Q: The target is a bacterial DUF2283 domain-containing protein: MKLNYYKDTDSLYIDLSSKPSADTREISEGIALDYDADGNIAGIDIDNASRKIDLREIILSKIPAEFETLTA

The starting antibody Fv, numbered sequentially along its heavy (HC) and light (LC) chains, is: VH: QVQLKESGPGLVAPSQSLSITCTVSGFSLTIKRINWVRQPPGKGLEWLGMITSAGKTAYNSALKSRLSISKDNSKSQVFLKMNSLHTDDTARYYCARTEGIFLAYWGQGTTLTVSS VL: DIQMTQSPASLSASVGETVTITCRASGNIIDNLAWYQQKQGKSPQLLVYYASNLADGVPSRFSGSGSGTQYSLKINSLQPEDFGSYYCQHTYSAHQTFGGGTKLEIK

Computed backbone of the complex, before any changes:
Amino acid sequence: MKLNYYKDTDSLYIDLSSKPSADTREISEGIALDYDADGNIAGIDIDNASRKIDLREIILSKIPAEFETLTA
Amino acid sequence: QVQLKESGPGLVAPSQSLSITCTVSGFSLTIKRINWVRQPPGKGLEWLGMITSAGKTAYNSALKSRLSISKDNSKSQVFLKMNSLHTDDTARYYCARTEGIFLAYWGQGTTLTVSS
Amino acid sequence: DIQMTQSPASLSASVGETVTITCRASGNIIDNLAWYQQKQGKSPQLLVYYASNLADGVPSRFSGSGSGTQYSLKINSLQPEDFGSYYCQHTYSAHQTFGGGTKLEIK
């Protein structure tokens, strides 16, 4: 899972799959889901992200993923 | 089928303004981001800026004072405007759509010549 | 802004050879890197995204690698249709800089 936040546009892309996107659906204004060819979610595109979600804190609990921490 | 097509004036005098239109089909501008990229003759690619589905913009910092990107979702059109043209602005201008955060779909480009 | 230094600027090679093009970022871009191919007189085409994933329809003789600040595009068994220009681009921040390009010519 990769999160890419662009401050200048206040946009967030959440990449959920290594598979390419084949279809995109708007769920609500400024929120779109990308689907792969098998119909699985490949990504989430969120515009005006700081007004829709709280980006000041991310808490990961019991995630089986490898972690890499980068300091500001 | 996803398609993008640029149209513009072709030839413009120095100090005037440029307006290029990107017409898209096969997708809605409410769900995808559009980027502008230019290429001077015989030179490399230069990113100019982008517009999000919500209409937010970001610009190449070196050109920001002269650039404006806007869109009309109902007409499936994205507009690039550039003021105070110089001969150095002579280039092929592309619009491109992301897939995820990468430029997967490109228009054919339109050539702008800035000459007196 | 992150600067992208691409090398070599030009490269001559024969059909069947293996070539490598490199791109260095001025800061860690965490695999937020794409490679594009541009054939003479055509629009750029996405080859590689997230440093190592091939775009749809790209032949397996292309491969991307690297991490952090250093990335490479490798073309195994070069074909006549592979010559043209190649560009890297970072997507780490809003100003999404391209590398200077590599012109690949047939020897």

A: Every structure and outcome here is a computed prediction, with no binding measurements behind it.

Q: HC G100, in CDR-H3, grazes target Y13 and D34. Which binds more strongly, HC G100L or the starting design?

A: The starting design, by a wide predicted margin. The variant cannot be placed reliably on the target, so its contacts are unknown. The loop may need glycine's small size or flexibility.

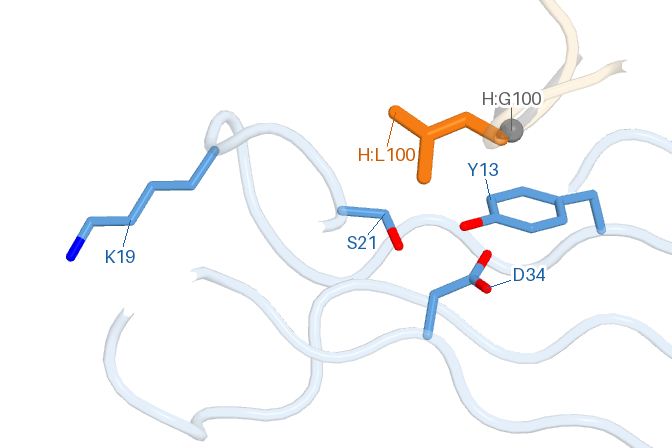
HC G100L near target Y13, S21 and D34, with the old side chain gray, the new one orange and target residues blue. Here and below, any dashes link polar atoms that lie close in one sampled model; the text goes by what most predictions agree on, which may be fewer bonds.

Q: LC Q96, in CDR-L3, brushes target Y6. Would LC Q96A make a poorer binder?

A: No, it is predicted to be about as good. Alanine makes no stable contact. LC H95 gains a hydrogen bond to target D8, perhaps offsetting lost packing of HC I101 against target N4 and LC A94 against target D8.

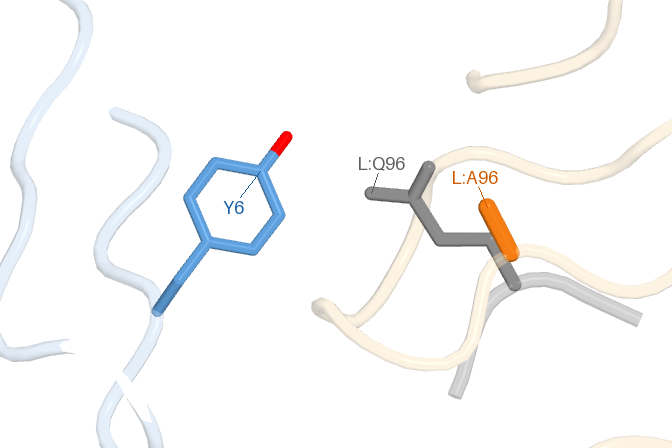
LC Q96A beside target Y6.

Q: HC T57, in CDR-H2, lightly touches target D8 and T9. Does HC T57Q improve binding?

A: No, it is modelled as roughly neutral. Glutamine only skims target T9, so neither side chain seems to contribute much.

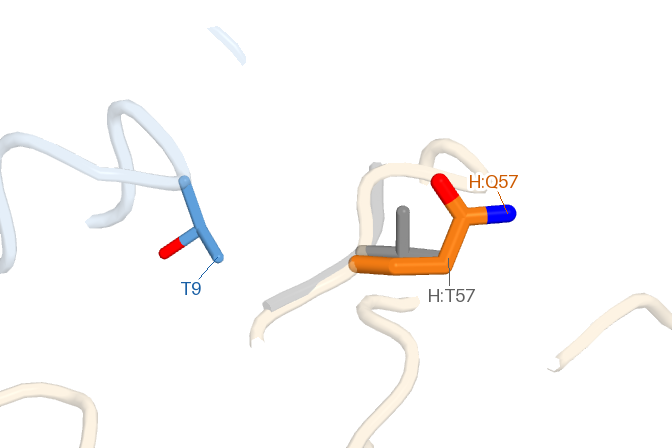
HC T57Q beside target T9.

Q: HC I31, in CDR-H1, rests against target T24 and E26. With HC I31Y, is there a gain, a loss or no real change?

A: No real change is predicted. Tyrosine keeps both contacts and reaches target A32, but the extra bulk apparently adds little.

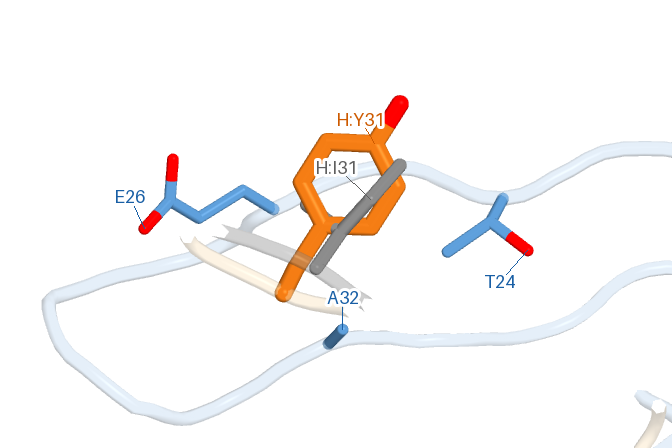
HC I31Y with target T24, E26 and A32.

Q: HC S53, in CDR-H2, makes backbone and side-chain hydrogen bonds to target D47. What happens with HC S53A?

A: Predicted binding stays put. Alanine loses both bonds and only grazes target D47. Those bonds may be worth little more than the bonds to water they replace.

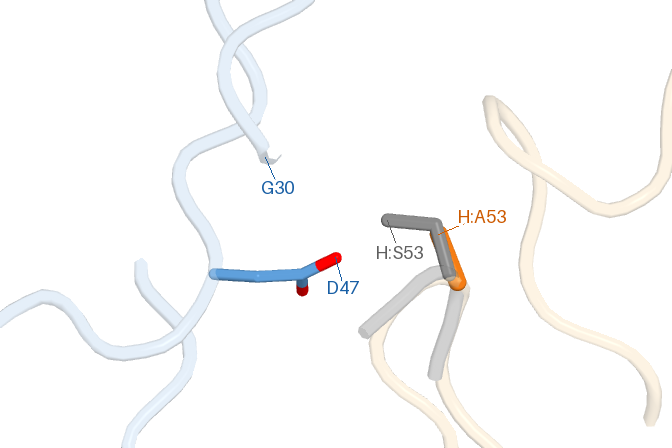
HC S53A with target G30 and D47.

Q: HC K56, also in CDR-H2, lies against target T9 and hydrogen-bonds to target N48. Is HC K56A an improvement?

A: Yes, a predicted improvement, and it becomes the running best. Alanine still meets target T9, though the bond to target N48 goes, as does the side-chain bond from HC S53 to target D47. The contacts don't explain the gain; possibly holding a long, charged lysine there costs more than it returns.

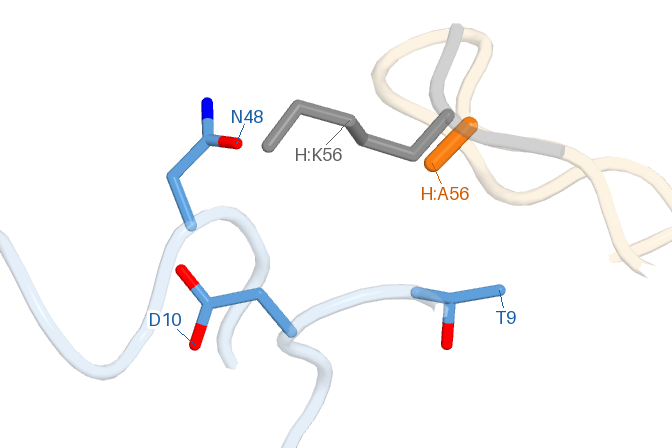
HC K56A with target T9, D10 and N48.

Q: LC Y92, in CDR-L3, has only slight contact with target Y6. How does LC Y92W rank against the running best?

A: They look equivalent in the prediction. Tryptophan is just as marginal against target Y6, so the larger ring probably finds nothing more to cover.

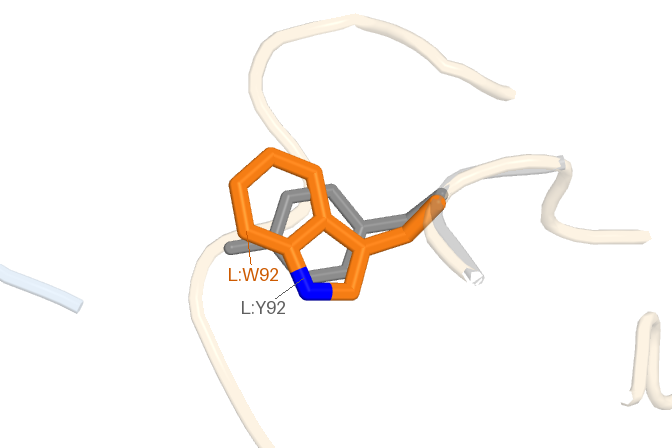
LC Y92W, with no target residue near enough to draw.

Q: LC A94, in the same loop, sits against target D8. Suppose LC A94F were present: would binding be poorer?

A: Yes, it is predicted to be poorer, so alanine stays. Phenylalanine meets target D8 and gains no other partner. A large nonpolar ring may crowd that carboxylate or shield it from water.

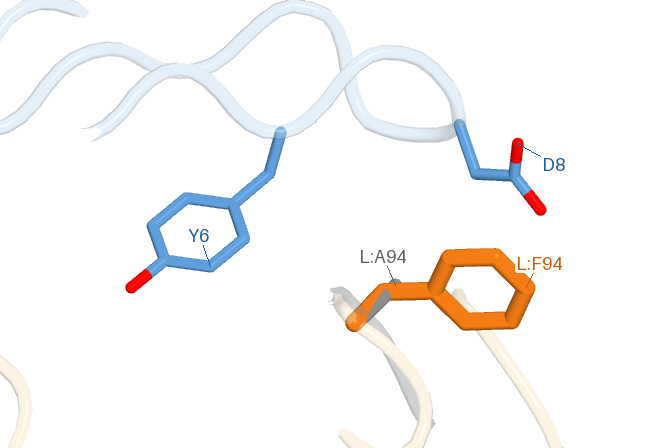
LC A94F with target Y6 and D8.

Q: HC A54, in CDR-H2, touches target D47 and makes a backbone hydrogen bond to it. Does HC A54L improve binding?

A: Yes, predicted binding improves, and the mutation joins HC K56A in the running best. Leucine keeps both interactions and adds packing against target E29, G30 and N48. It probably covers surface that alanine cannot reach, where the target's glycine leaves room.

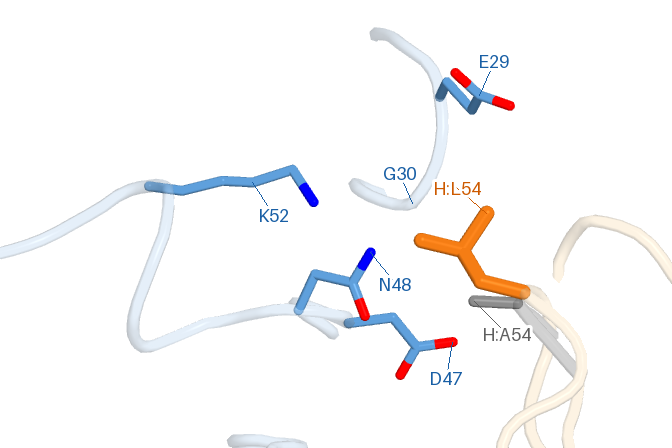
HC A54L with target E29, G30, D47 and N48.

Q: In this running best, HC I31 contacts target T24, E26 and A32. Say HC I31T goes in: gain, loss or no real change?

A: No real change is expected. Threonine touches the same residues. Together with the tyrosine round, this suggests a site tolerant of different sizes and polarities.

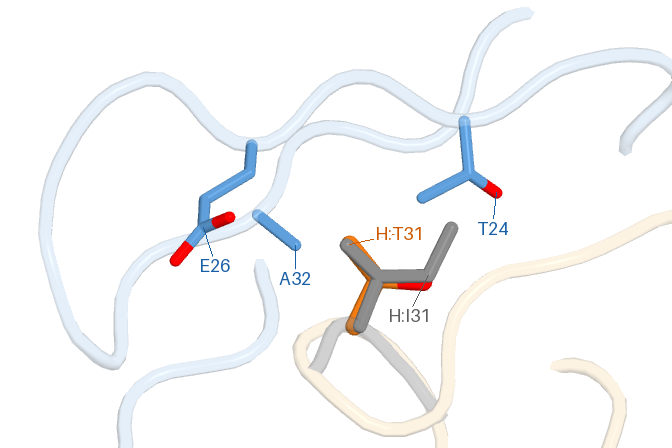
HC I31T with target T24, E26 and A32.

Q: HC S53 now has just its backbone hydrogen bond to target D47. What happens to binding with HC S53L?

A: Predicted binding increases, and this mutation is carried forward too. Leucine keeps the bond and nestles against target G30, D45 and D47. Since alanine is neutral here in an earlier round, added packing is a likelier cause than removal of the hydroxyl.

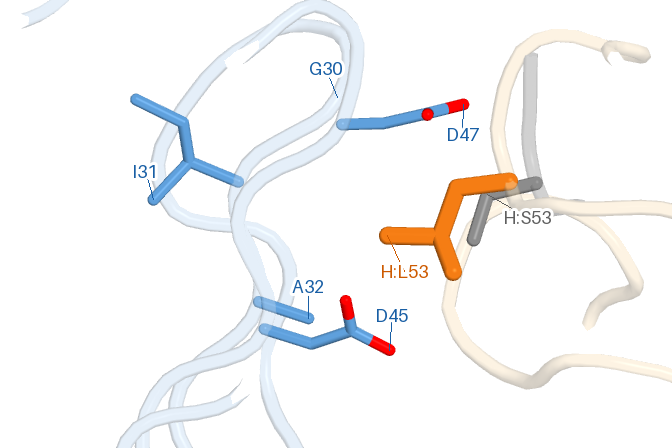
HC S53L with target G30, D45 and D47.

Q: LC I30, in CDR-L1, just brushes target L70. Is the LC I30D variant an improvement?

A: No, modelled binding is neither better nor worse. Aspartate also brushes target L70. The position is probably exposed enough for a charge to stay hydrated.

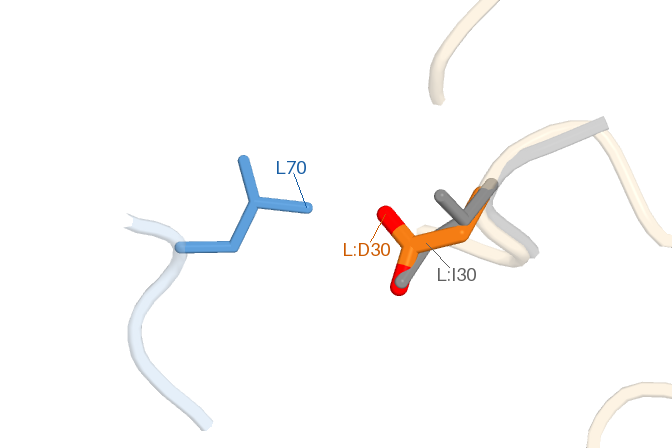
LC I30D beside target L70.

Q: LC T91, in CDR-L3, makes a backbone hydrogen bond to target Y6. Which binds more strongly, LC T91V or the running best?

A: Neither; they are computed to be about equal. Valine keeps the bond, though HC I101 loses its packing against target Y6. A similarly shaped side chain presumably serves because the bond needs no threonine hydroxyl.

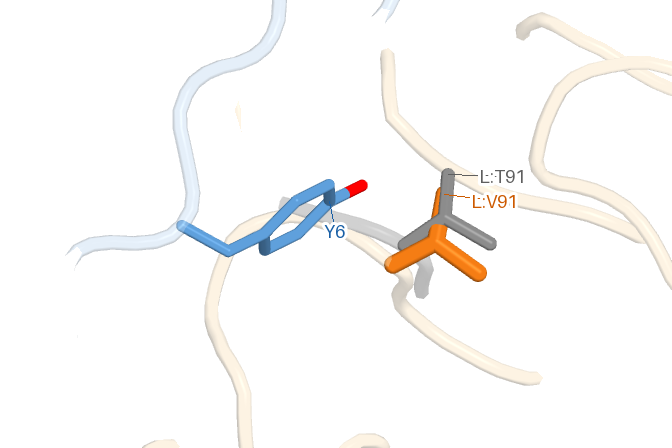
LC T91V beside target Y6.

Q: HC L54 now lies against target E29, G30 and D47, with its backbone bond to the last. Would HC L54F make a poorer binder?

A: Yes, a poorer one by prediction. Phenylalanine keeps the bond and the contacts with target E29 and D47 but loses target G30, while HC L53 stops packing against target D47. The rigid ring seems to fit less closely and disturb its neighbour.

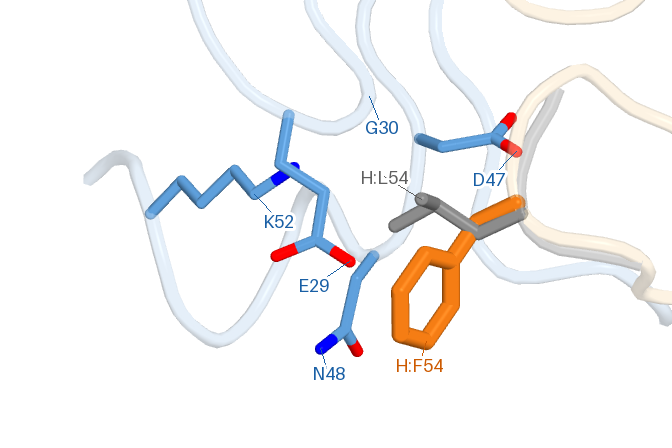
HC L54F with target E29, G30 and D47.

Q: Starting from that same leucine and its contacts, does HC L54Q improve binding?

A: No, it is predicted to be roughly neutral, so leucine stays. Glutamine keeps the backbone bond and packing against target G30 and D47, trading target E29 for hydrogen bonds to target N48 and K52. Reach and an adaptable shape may matter more here than being nonpolar.

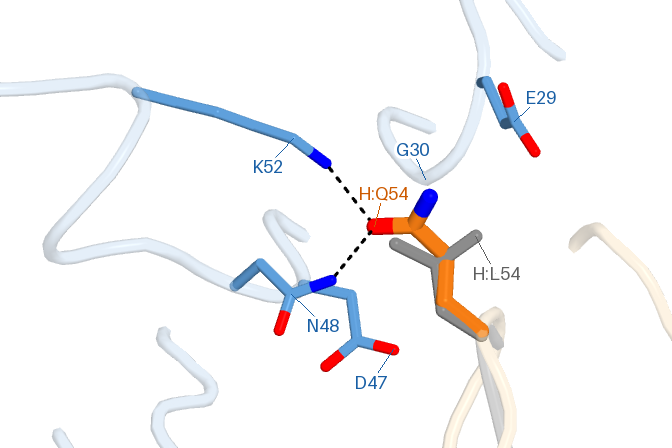
HC L54Q with target G30, D47, N48 and K52.

Q: Which design is best overall?

A: The one carrying HC S53L, A54L and K56A: VH: QVQLKESGPGLVAPSQSLSITCTVSGFSLTIKRINWVRQPPGKGLEWLGMITLLGATAYNSALKSRLSISKDNSKSQVFLKMNSLHTDDTARYYCARTEGIFLAYWGQGTTLTVSS VL: DIQMTQSPASLSASVGETVTITCRASGNIIDNLAWYQQKQGKSPQLLVYYASNLADGVPSRFSGSGSGTQYSLKINSLQPEDFGSYYCQHTYSAHQTFGGGTKLEIK

It is predicted to bind far better than the start, with moderate confidence in the modelled interface.

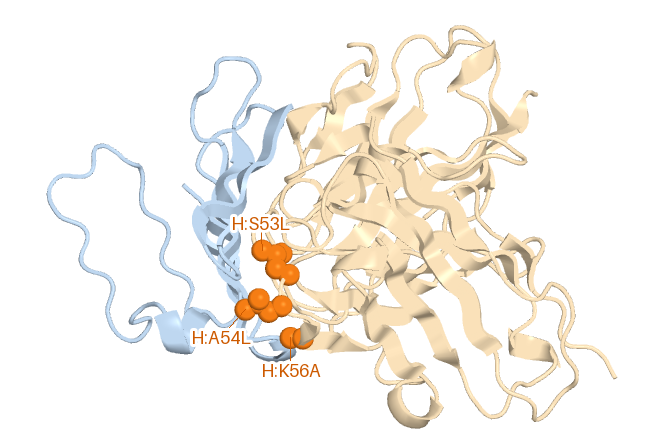
The final complex, with the target pale blue, the binder pale orange and the mutated side chains as orange spheres.

Q: What does this target want from a binder?

A: The predictions favor close packing by CDR-H2 around target G30 and D47: leucine at HC 53 and leucine or glutamine at HC 54, with backbone bonds to target D47 from both. Beside target T9, they prefer a small alanine to lysine at HC 56.

The modelled interface also rests on residues these rounds leave unvaried. Positively charged HC K32 and R33 pair with target D34 and D45, and nonpolar HC I101 lies against target N4, Y6 and Y13. Aromatic LC Y50 covers target K2 and D15, while HC T30, HC E99, LC N32 and LC Y49 supply hydrogen bonds.

The predictions favor keeping glycine at HC 100, where leucine is especially costly, and avoiding phenylalanine at HC 54 and LC 94. Larger side chains at HC 31, HC 57 and LC 92 bring no expected gain, so bulk seems useful only where it fits the target's surface.